The target is a KTSC domain-containing protein.

Target sequence: MFFIPAARNTIKSSSVEQLEISPATNQALVTYKGGNQYLYSNIDEDAMFDVIFYNVKSFGKWVNDNCKTAGVACFPIAA

Starting nanobody binder, numbered sequentially along the chain: QVQLAETGGGLVQPGGARTLSCAASESITSFLLSGWYRQAPGKPRELVAEIRRNGRTRYGDSLKGRFTISRDNAANTVNLQMNNLAPEDTALYYCNAYVVEGRNLVEYWGQGTQVTVSS

The predicted pose of the binder on its target:
């Protein structure tokens, strides 16, 4: 399983330190400020495409809109 | 690895049509994103059309529905149908593709094919 970094520009993110995407498995690996890390599964393919190839306004907003929705499973990653 | 080869360019009269094809050395079903770009002399390269792995398409703003991108899995080509061509469509047309290789998103480009719309 391979994760690639999401696209990043100069837009600030207040809650997400790192966002990585697995297009092969429709998963996002999110590292929050403070060090907690979560794996989100069953992400919408177009949402992942947008964060890989297009500059989103905020990684935090993208996560809230696309990972914290019904049908998306969330698994904490042990530190 | 991935090699891309464009064909179908040439001289076209205004109002004419042309289909460009991008042949790939690897299965196009492995491409996360593929597309066509163009560059006229003295201008930046611009998006013409792109197609996602899931088949969703996006087009450059200035094309006004005259161009259609498609894939032909049997021929292993990414195709651009261009209609109602005008002199401003004169450019070098490139195909590209994005493939995940290990932990990397790798972009490949073809060498380009010239389309010239003469008056």
């Amino acid at each position: 399983m391979f994760f690639i970094p999401a696209a990043r520009n100069t837009i600030k993110s207040s809650s997400v330190e790192q966002l990585e995407i697995s297009p092969a498995t429709n998963q996002a690996l999110v590292t929050y400020k403070g060090g907690n890390q979560y794996l989100y599964s069953n992400i919408d393919e177009d949402a992942m495409f947008d964060v890989i190839f297009y500059n989103v306004k905020s990684f935090g907003k993208w996560v809230n809109d696309n990972c914290k929705t019904a049908g998306v499973a969330c698994f904490p990653i042990a530190a | 690895q991935v090699q891309l080869a464009e064909t179908g360019g040439g001289l076209v009269q205004p109002g004419g049509a042309r289909t460009l094809s991008c042949a790939a050395s690897e299965s196009i079903t492995s491409f996360l994103l593929s597309g066509w770009y163009r560059q006229a002399p003295g201008k930046p390269r611009e998006l013409v059309a792109e197609i996602r792995r899931n088949g969703r398409t996006r087009y450059g703003d200035s094309l006004k529905g005259r161009f259609t991108i498609s894939r032909d899995n049997a021929a292993n080509t990414v195709n651009l149908q261009m209609n109602n061509l005008a002199p401003e469509d004169t450019a070098l047309y490139y195909c590209n593709a994005y493939v995940v290789e290990g932990r990397n998103l790798v972009e490949y480009w073809g060498q380009g094919t010239q389309v010239t719309v003469s008056s």

All structures here are computer models, and the binding outcomes are predicted from them rather than measured.

## Mutant 1

Is the binder improved by R52F+E101R? It appears so: predicted binding is far stronger. In CDR2, R52 forms salt bridges with target D46 and D50 and rests on target F49. F52 gives up those bridges to pack against target F49, F53 and Y54, while binder R56 picks up the bridge to D50. CDR3 position 101 makes no steady contact either way, so the aromatic packing is the likelier cause. This mutant becomes the reference, the design to beat.

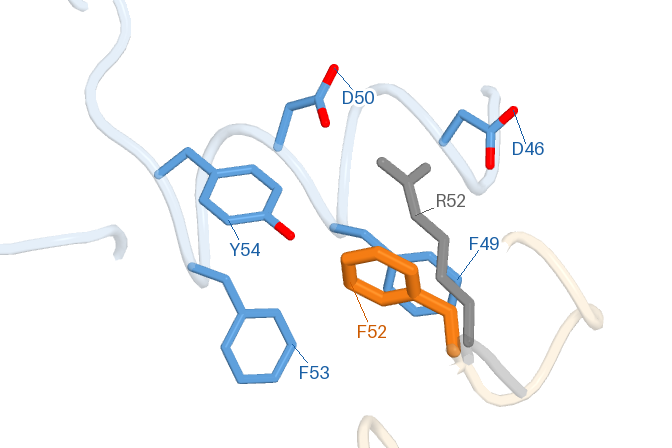
R52F beside target D46, F49, D50, F53 and Y54, with the old side chain gray, the new one orange and target residues blue. Only one of the repeated predictions is pictured each time, with dashes for its possible hydrogen bonds; the text goes by what most predictions agree on, which may be fewer bonds.

## Mutant 2

Following L33F+E50L+N104I, how does the binder compare with the reference? It is predicted to bind far worse, with no reliable pose. In the reference, CDR1's L33 lies against target F53, CDR2's E50 hydrogen-bonds to target Y54, and CDR3's N104 grazes target I4. Leucine cannot make that hydrogen bond, which may contribute.

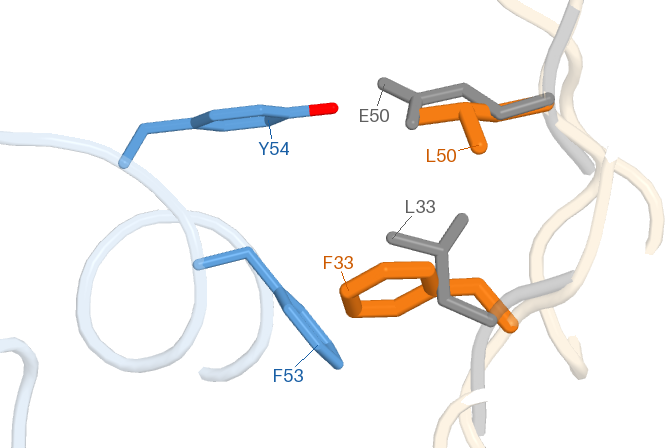
L33F+E50L overlaid on the reference pose, near target F53 and Y54.

## Mutant 3

How does F52R+N104Y change affinity? It probably lowers it sharply. R52 recovers its salt bridges but loses target F53 and Y54, and binder R56 lets go of target D50. Y104 only brushes target I4, as asparagine did. With R101 still present, this strengthens the case for F52 in mutant 1.

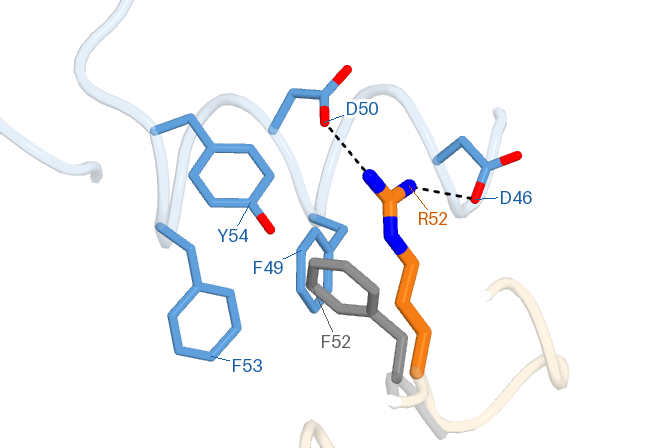
F52R with target D46, F49, D50, F53 and Y54.

## Mutant 4

Does F52W+G102L+L105K improve the binder? It appears not; predicted binding is much weaker. W52 packs on target D46, F49 and Y54 and hydrogen-bonds to Y54, but misses target F53. In CDR3, position 102 loses its faint touch on target F2, and K105 keeps target F53 but loses I4. The lost hydrophobic packing may outweigh the new bond.

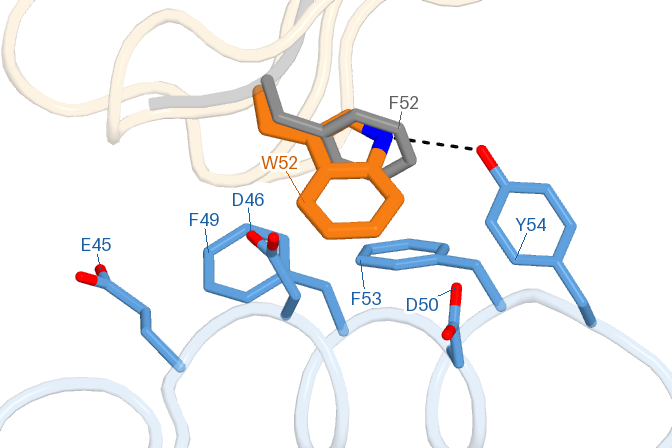
F52W among target E45, D46, F49, D50, F53 and Y54.

## Mutant 5

After E50W+N104M, how does binding compare? It is predicted to be far worse than the reference's, and the model cannot place the binder with confidence. Tryptophan replaces the carboxylate that bonds to target Y54, a likelier problem than the change at the peripheral position 104.

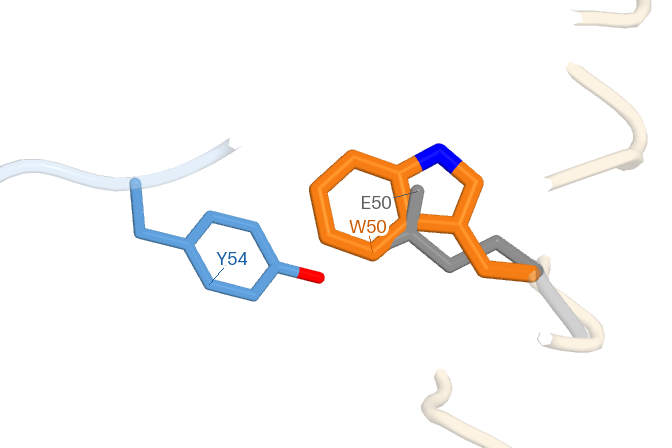
E50W overlaid on the reference pose, beside target Y54.

## Mutant 6

What does F52W+R53K+R56G do to affinity? It probably reduces it greatly, and no dependable pose emerges. All three sit in CDR2. Besides altering F52, the mutant replaces R53, which bonds to the target's P23 backbone and E45, and removes R56's salt bridges to target D46 and D50. Their separate costs are unknown.

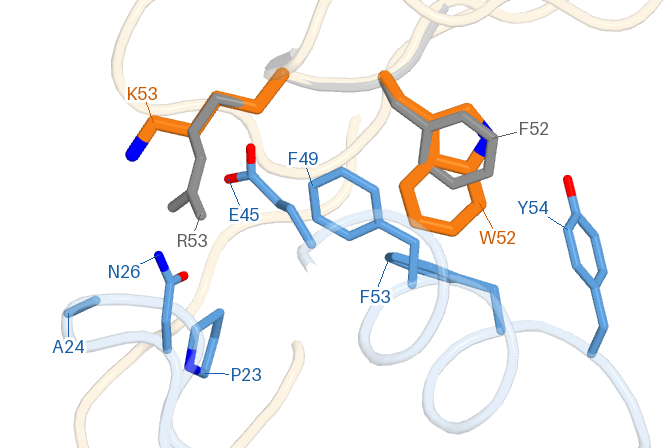
F52W+R53K overlaid on the reference pose, near target P23, E45, F49, F53 and Y54.

## Mutant 7

Is R58K+G102E an improvement? It appears not; predicted binding is about the same, and the reference stays. CDR2's R58 packs on target Y54, which K58 scarcely reaches. E102 skims target F2 as glycine did. Neither contact seems to matter much.

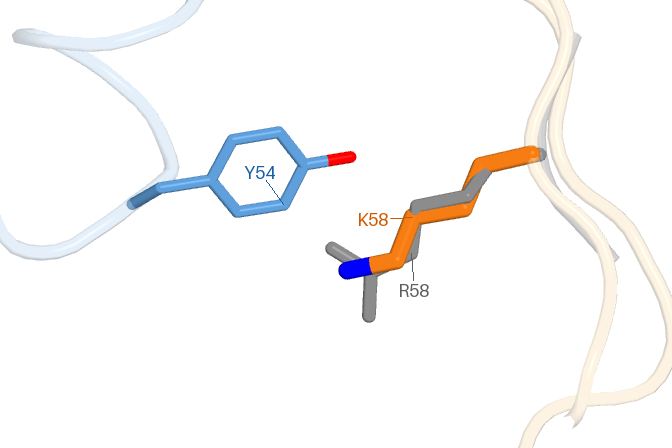
R58K next to target Y54.

## Mutant 8

With E50F+F52I, how does the binder compare with the reference? It is expected to bind far worse, with no trustworthy pose. F50 cannot hydrogen-bond to target Y54, and I52 offers a branched side chain where a flat ring met the target's aromatics. Either could be responsible.

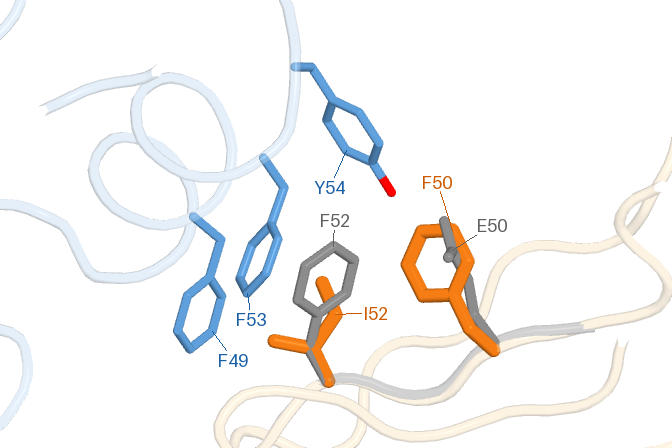
E50F+F52I overlaid on the reference pose, with target F49, F53 and Y54.

## Mutant 9

How does L33V+E50Q+G102A affect affinity? It probably lowers it a great deal, leaving the pose uncertain. Valine shortens the side chain lying on target F53, and alanine alters a marginal contact. Glutamine can still hydrogen-bond, so the charge of binder E50 may matter, though it is not tested alone.

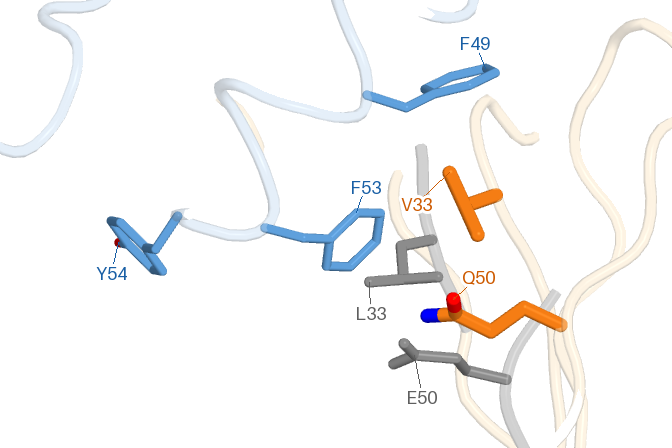
L33V+E50Q near target F49, F53 and Y54.

## Mutant 10

Is the binder improved by N54K+Y98M+V100G? It appears not; predicted binding falls steeply, with no settled pose. In the reference, CDR2's N54 hydrogen-bonds to target D46 and packs on target F49, while CDR3's Y98 and V100 cover target F53 and I4. Disturbing both loops together may remove too much support.

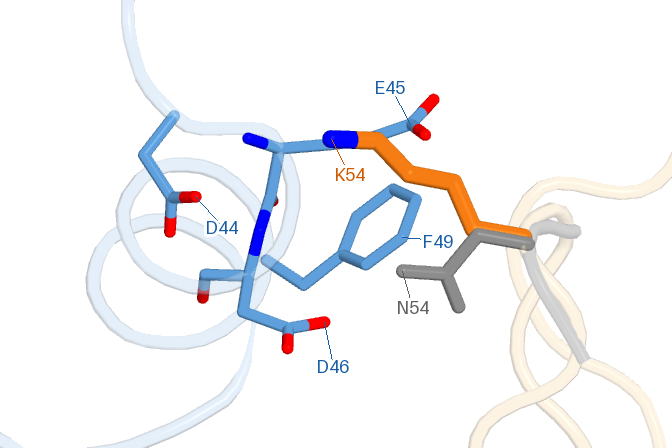
N54K overlaid on the reference pose, near target D44, E45, D46 and F49.

## Mutant 11

Following F52L+N54V+G102S, how does binding compare? It is predicted to be far weaker than the reference's, and the pose is unreliable. Leucine is hydrophobic but lacks F52's ring, and valine cannot reproduce N54's side-chain hydrogen bonding with target D46. Both look more consequential than S102 at the edge.

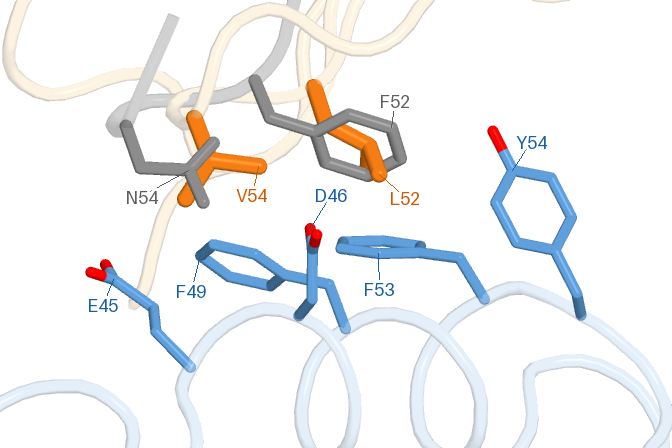
F52L+N54V with target E45, D46, F49, F53 and Y54.

## Mutant 12

How does N54H+N104T change affinity? It probably lowers it. H54 keeps the hydrogen bond to target D46 and the packing on F49, and adds packing on target E45 and D46. T104 still just grazes target I4. These contacts do not explain the decline.

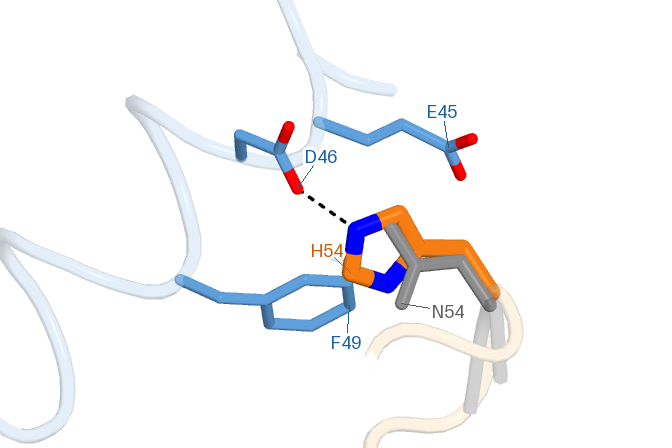
N54H beside target E45, D46 and F49.

## Mutant 13

Does L32M+F52Y improve the binder? It appears not; predicted binding is far worse, with no credible pose. CDR1's L32 packs on target P23 and F53, and methionine is more flexible. Tyrosine adds a hydroxyl to the ring at 52, perhaps where there is no room for one.

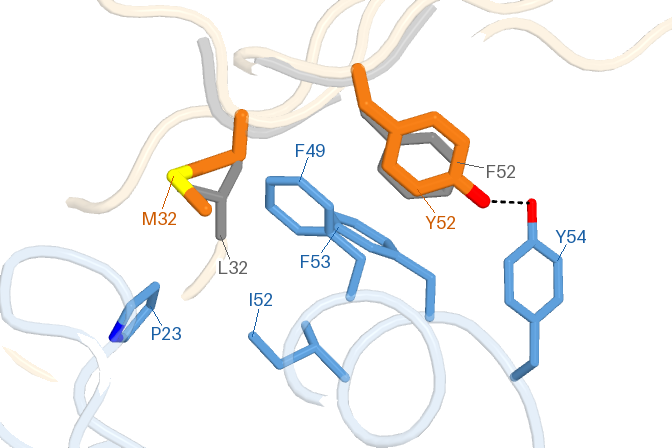
L32M+F52Y with target P23, F49, I52, F53 and Y54.

## Mutant 14

After E50I+R58L+Y98V, how does the binder compare with the reference? It is predicted to bind much worse and cannot be confidently placed. Both CDR2 residues facing target Y54 become nonpolar, and valine removes the ring that lay on target F53. Every replacement of binder E50 has accompanied a large predicted loss, always alongside other substitutions.

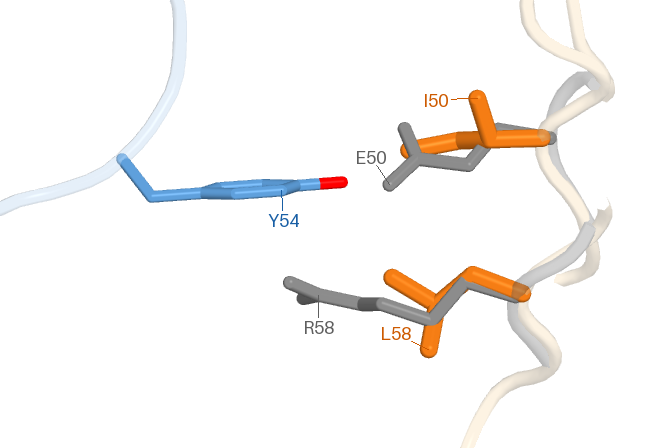
E50I+R58L overlaid on the reference pose, beside target Y54.

## Mutant 15

What does I28V+L33K+R58E do to affinity? It probably raises it. CDR1 position 28 has no steady target contact before or after. K33 packs on target F53 as leucine did, presumably through its hydrocarbon stem, while E58 barely reaches target Y54, which arginine packed against. The contacts leave the gain unexplained. This mutant becomes the reference.

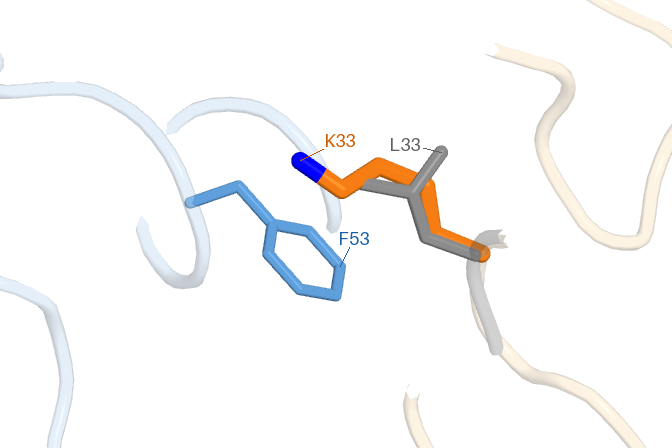
L33K against target F53.

## Mutant 16

Is the binder improved by R53K+G102P+R103T? It appears so: predicted binding is stronger. K53 gives up arginine's bonds to the target's P23 backbone and E45, and only brushes target F49. P102 grazes target M1 and F2, and T103 touches F2 more lightly than arginine did.

Nearby, binder V100 gains target F2 and A24, and binder L105 moves from target I4 and F53 to F2, while binder L32 loses target P23. Proline may steady CDR3 in this arrangement, but no substitution is isolated. This mutant becomes the reference.

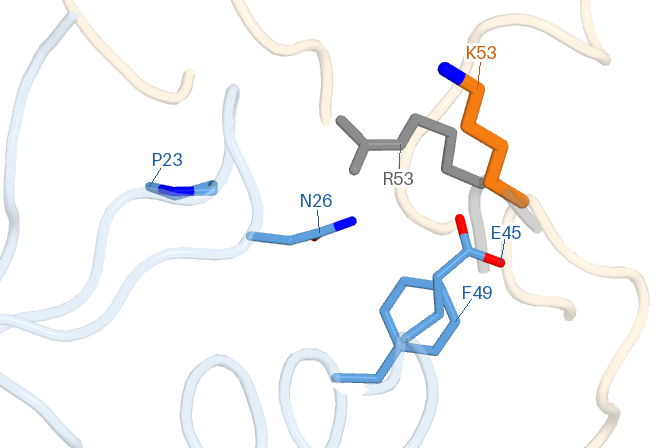
R53K near target P23, N26, E45 and F49.

## Mutant 17

Following K33H+F52D+T103I, how does binding compare with the reference? It is predicted to be far worse, with no convincing pose. Histidine alters the contact with target F53, and position 103 is marginal. D52 is the main suspect, since it removes the ring and puts a negative charge near target D46 and D50.

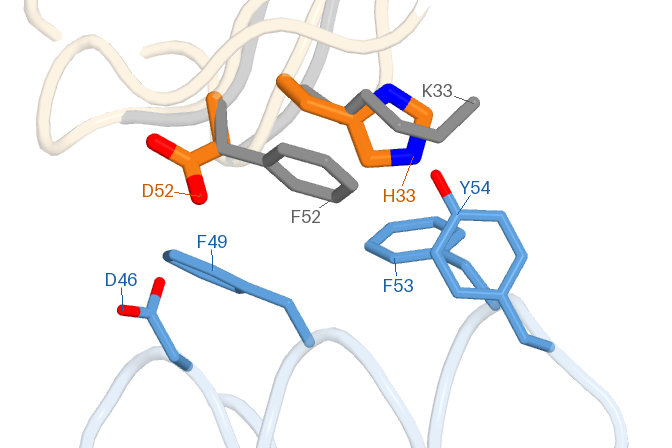
K33H+F52D overlaid on the reference pose, with target D46, F49, F53 and Y54.

## Mutant 18

How does F52Y+R56I change affinity? It probably lowers it severely, and the pose is again uncertain. Isoleucine cannot replace R56's salt bridges to target D46 and D50 or its side-chain bonding to the D46 backbone. The hydroxyl of Y52 may add to the cost.

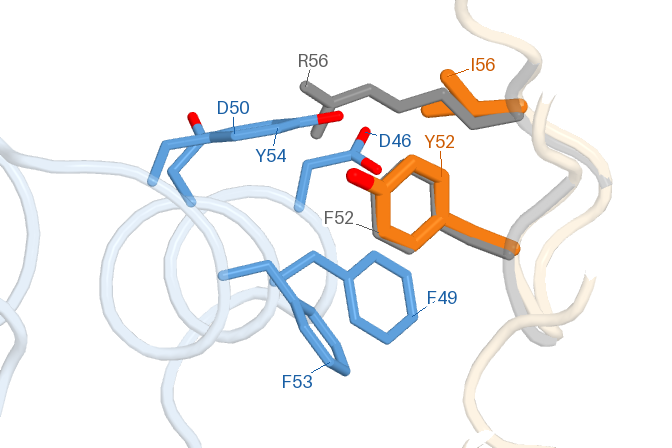
F52Y+R56I overlaid on the reference pose, with target D46, F49, D50, F53 and Y54.

## What the target wants

The best design is mutant 16, which carries I28V+L33K+R52F+R53K+R58E+E101R+G102P+R103T. It has a confidently modeled interface and is predicted to bind far better than the starting nanobody.

Final sequence: QVQLAETGGGLVQPGGARTLSCAASESVTSFLKSGWYRQAPGKPRELVAEIFKNGRTEYGDSLKGRFTISRDNAANTVNLQMNNLAPEDTALYYCNAYVVRPTNLVEYWGQGTQVTVSS

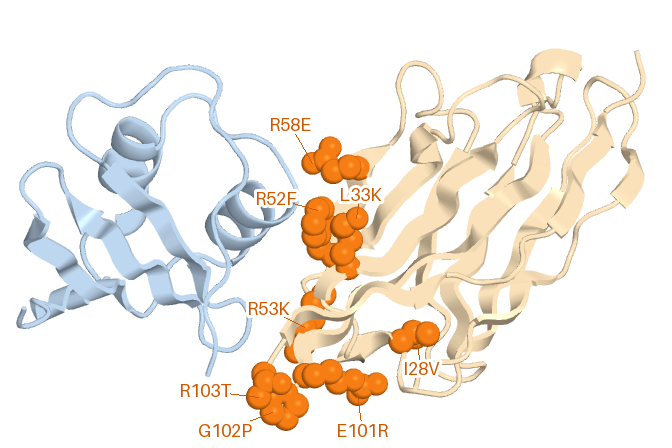
The final complex, with the target pale blue, the binder pale orange and side chains that differ from the start as orange spheres.

The predictions favor covering the target's aromatic F49, F53 and Y54 with phenylalanine at binder position 52. Binder L32, K33 and Y98 add packing on target F53, and hydrophobic V100 and L105 meet target F2. Around this core, they favor binder E50 as a hydrogen-bond partner for target Y54, a small amide at binder 54 for target D46, and binder R56 to pair with target D46 and D50. Binder positions 53, 58, 102 and 103 appear more tolerant.

The predictions argue against replacing binder F52, even with another aromatic, and against removing the charge at binder 50 or 56. Since every mutant combines substitutions, these preferences are inferred from recurring patterns.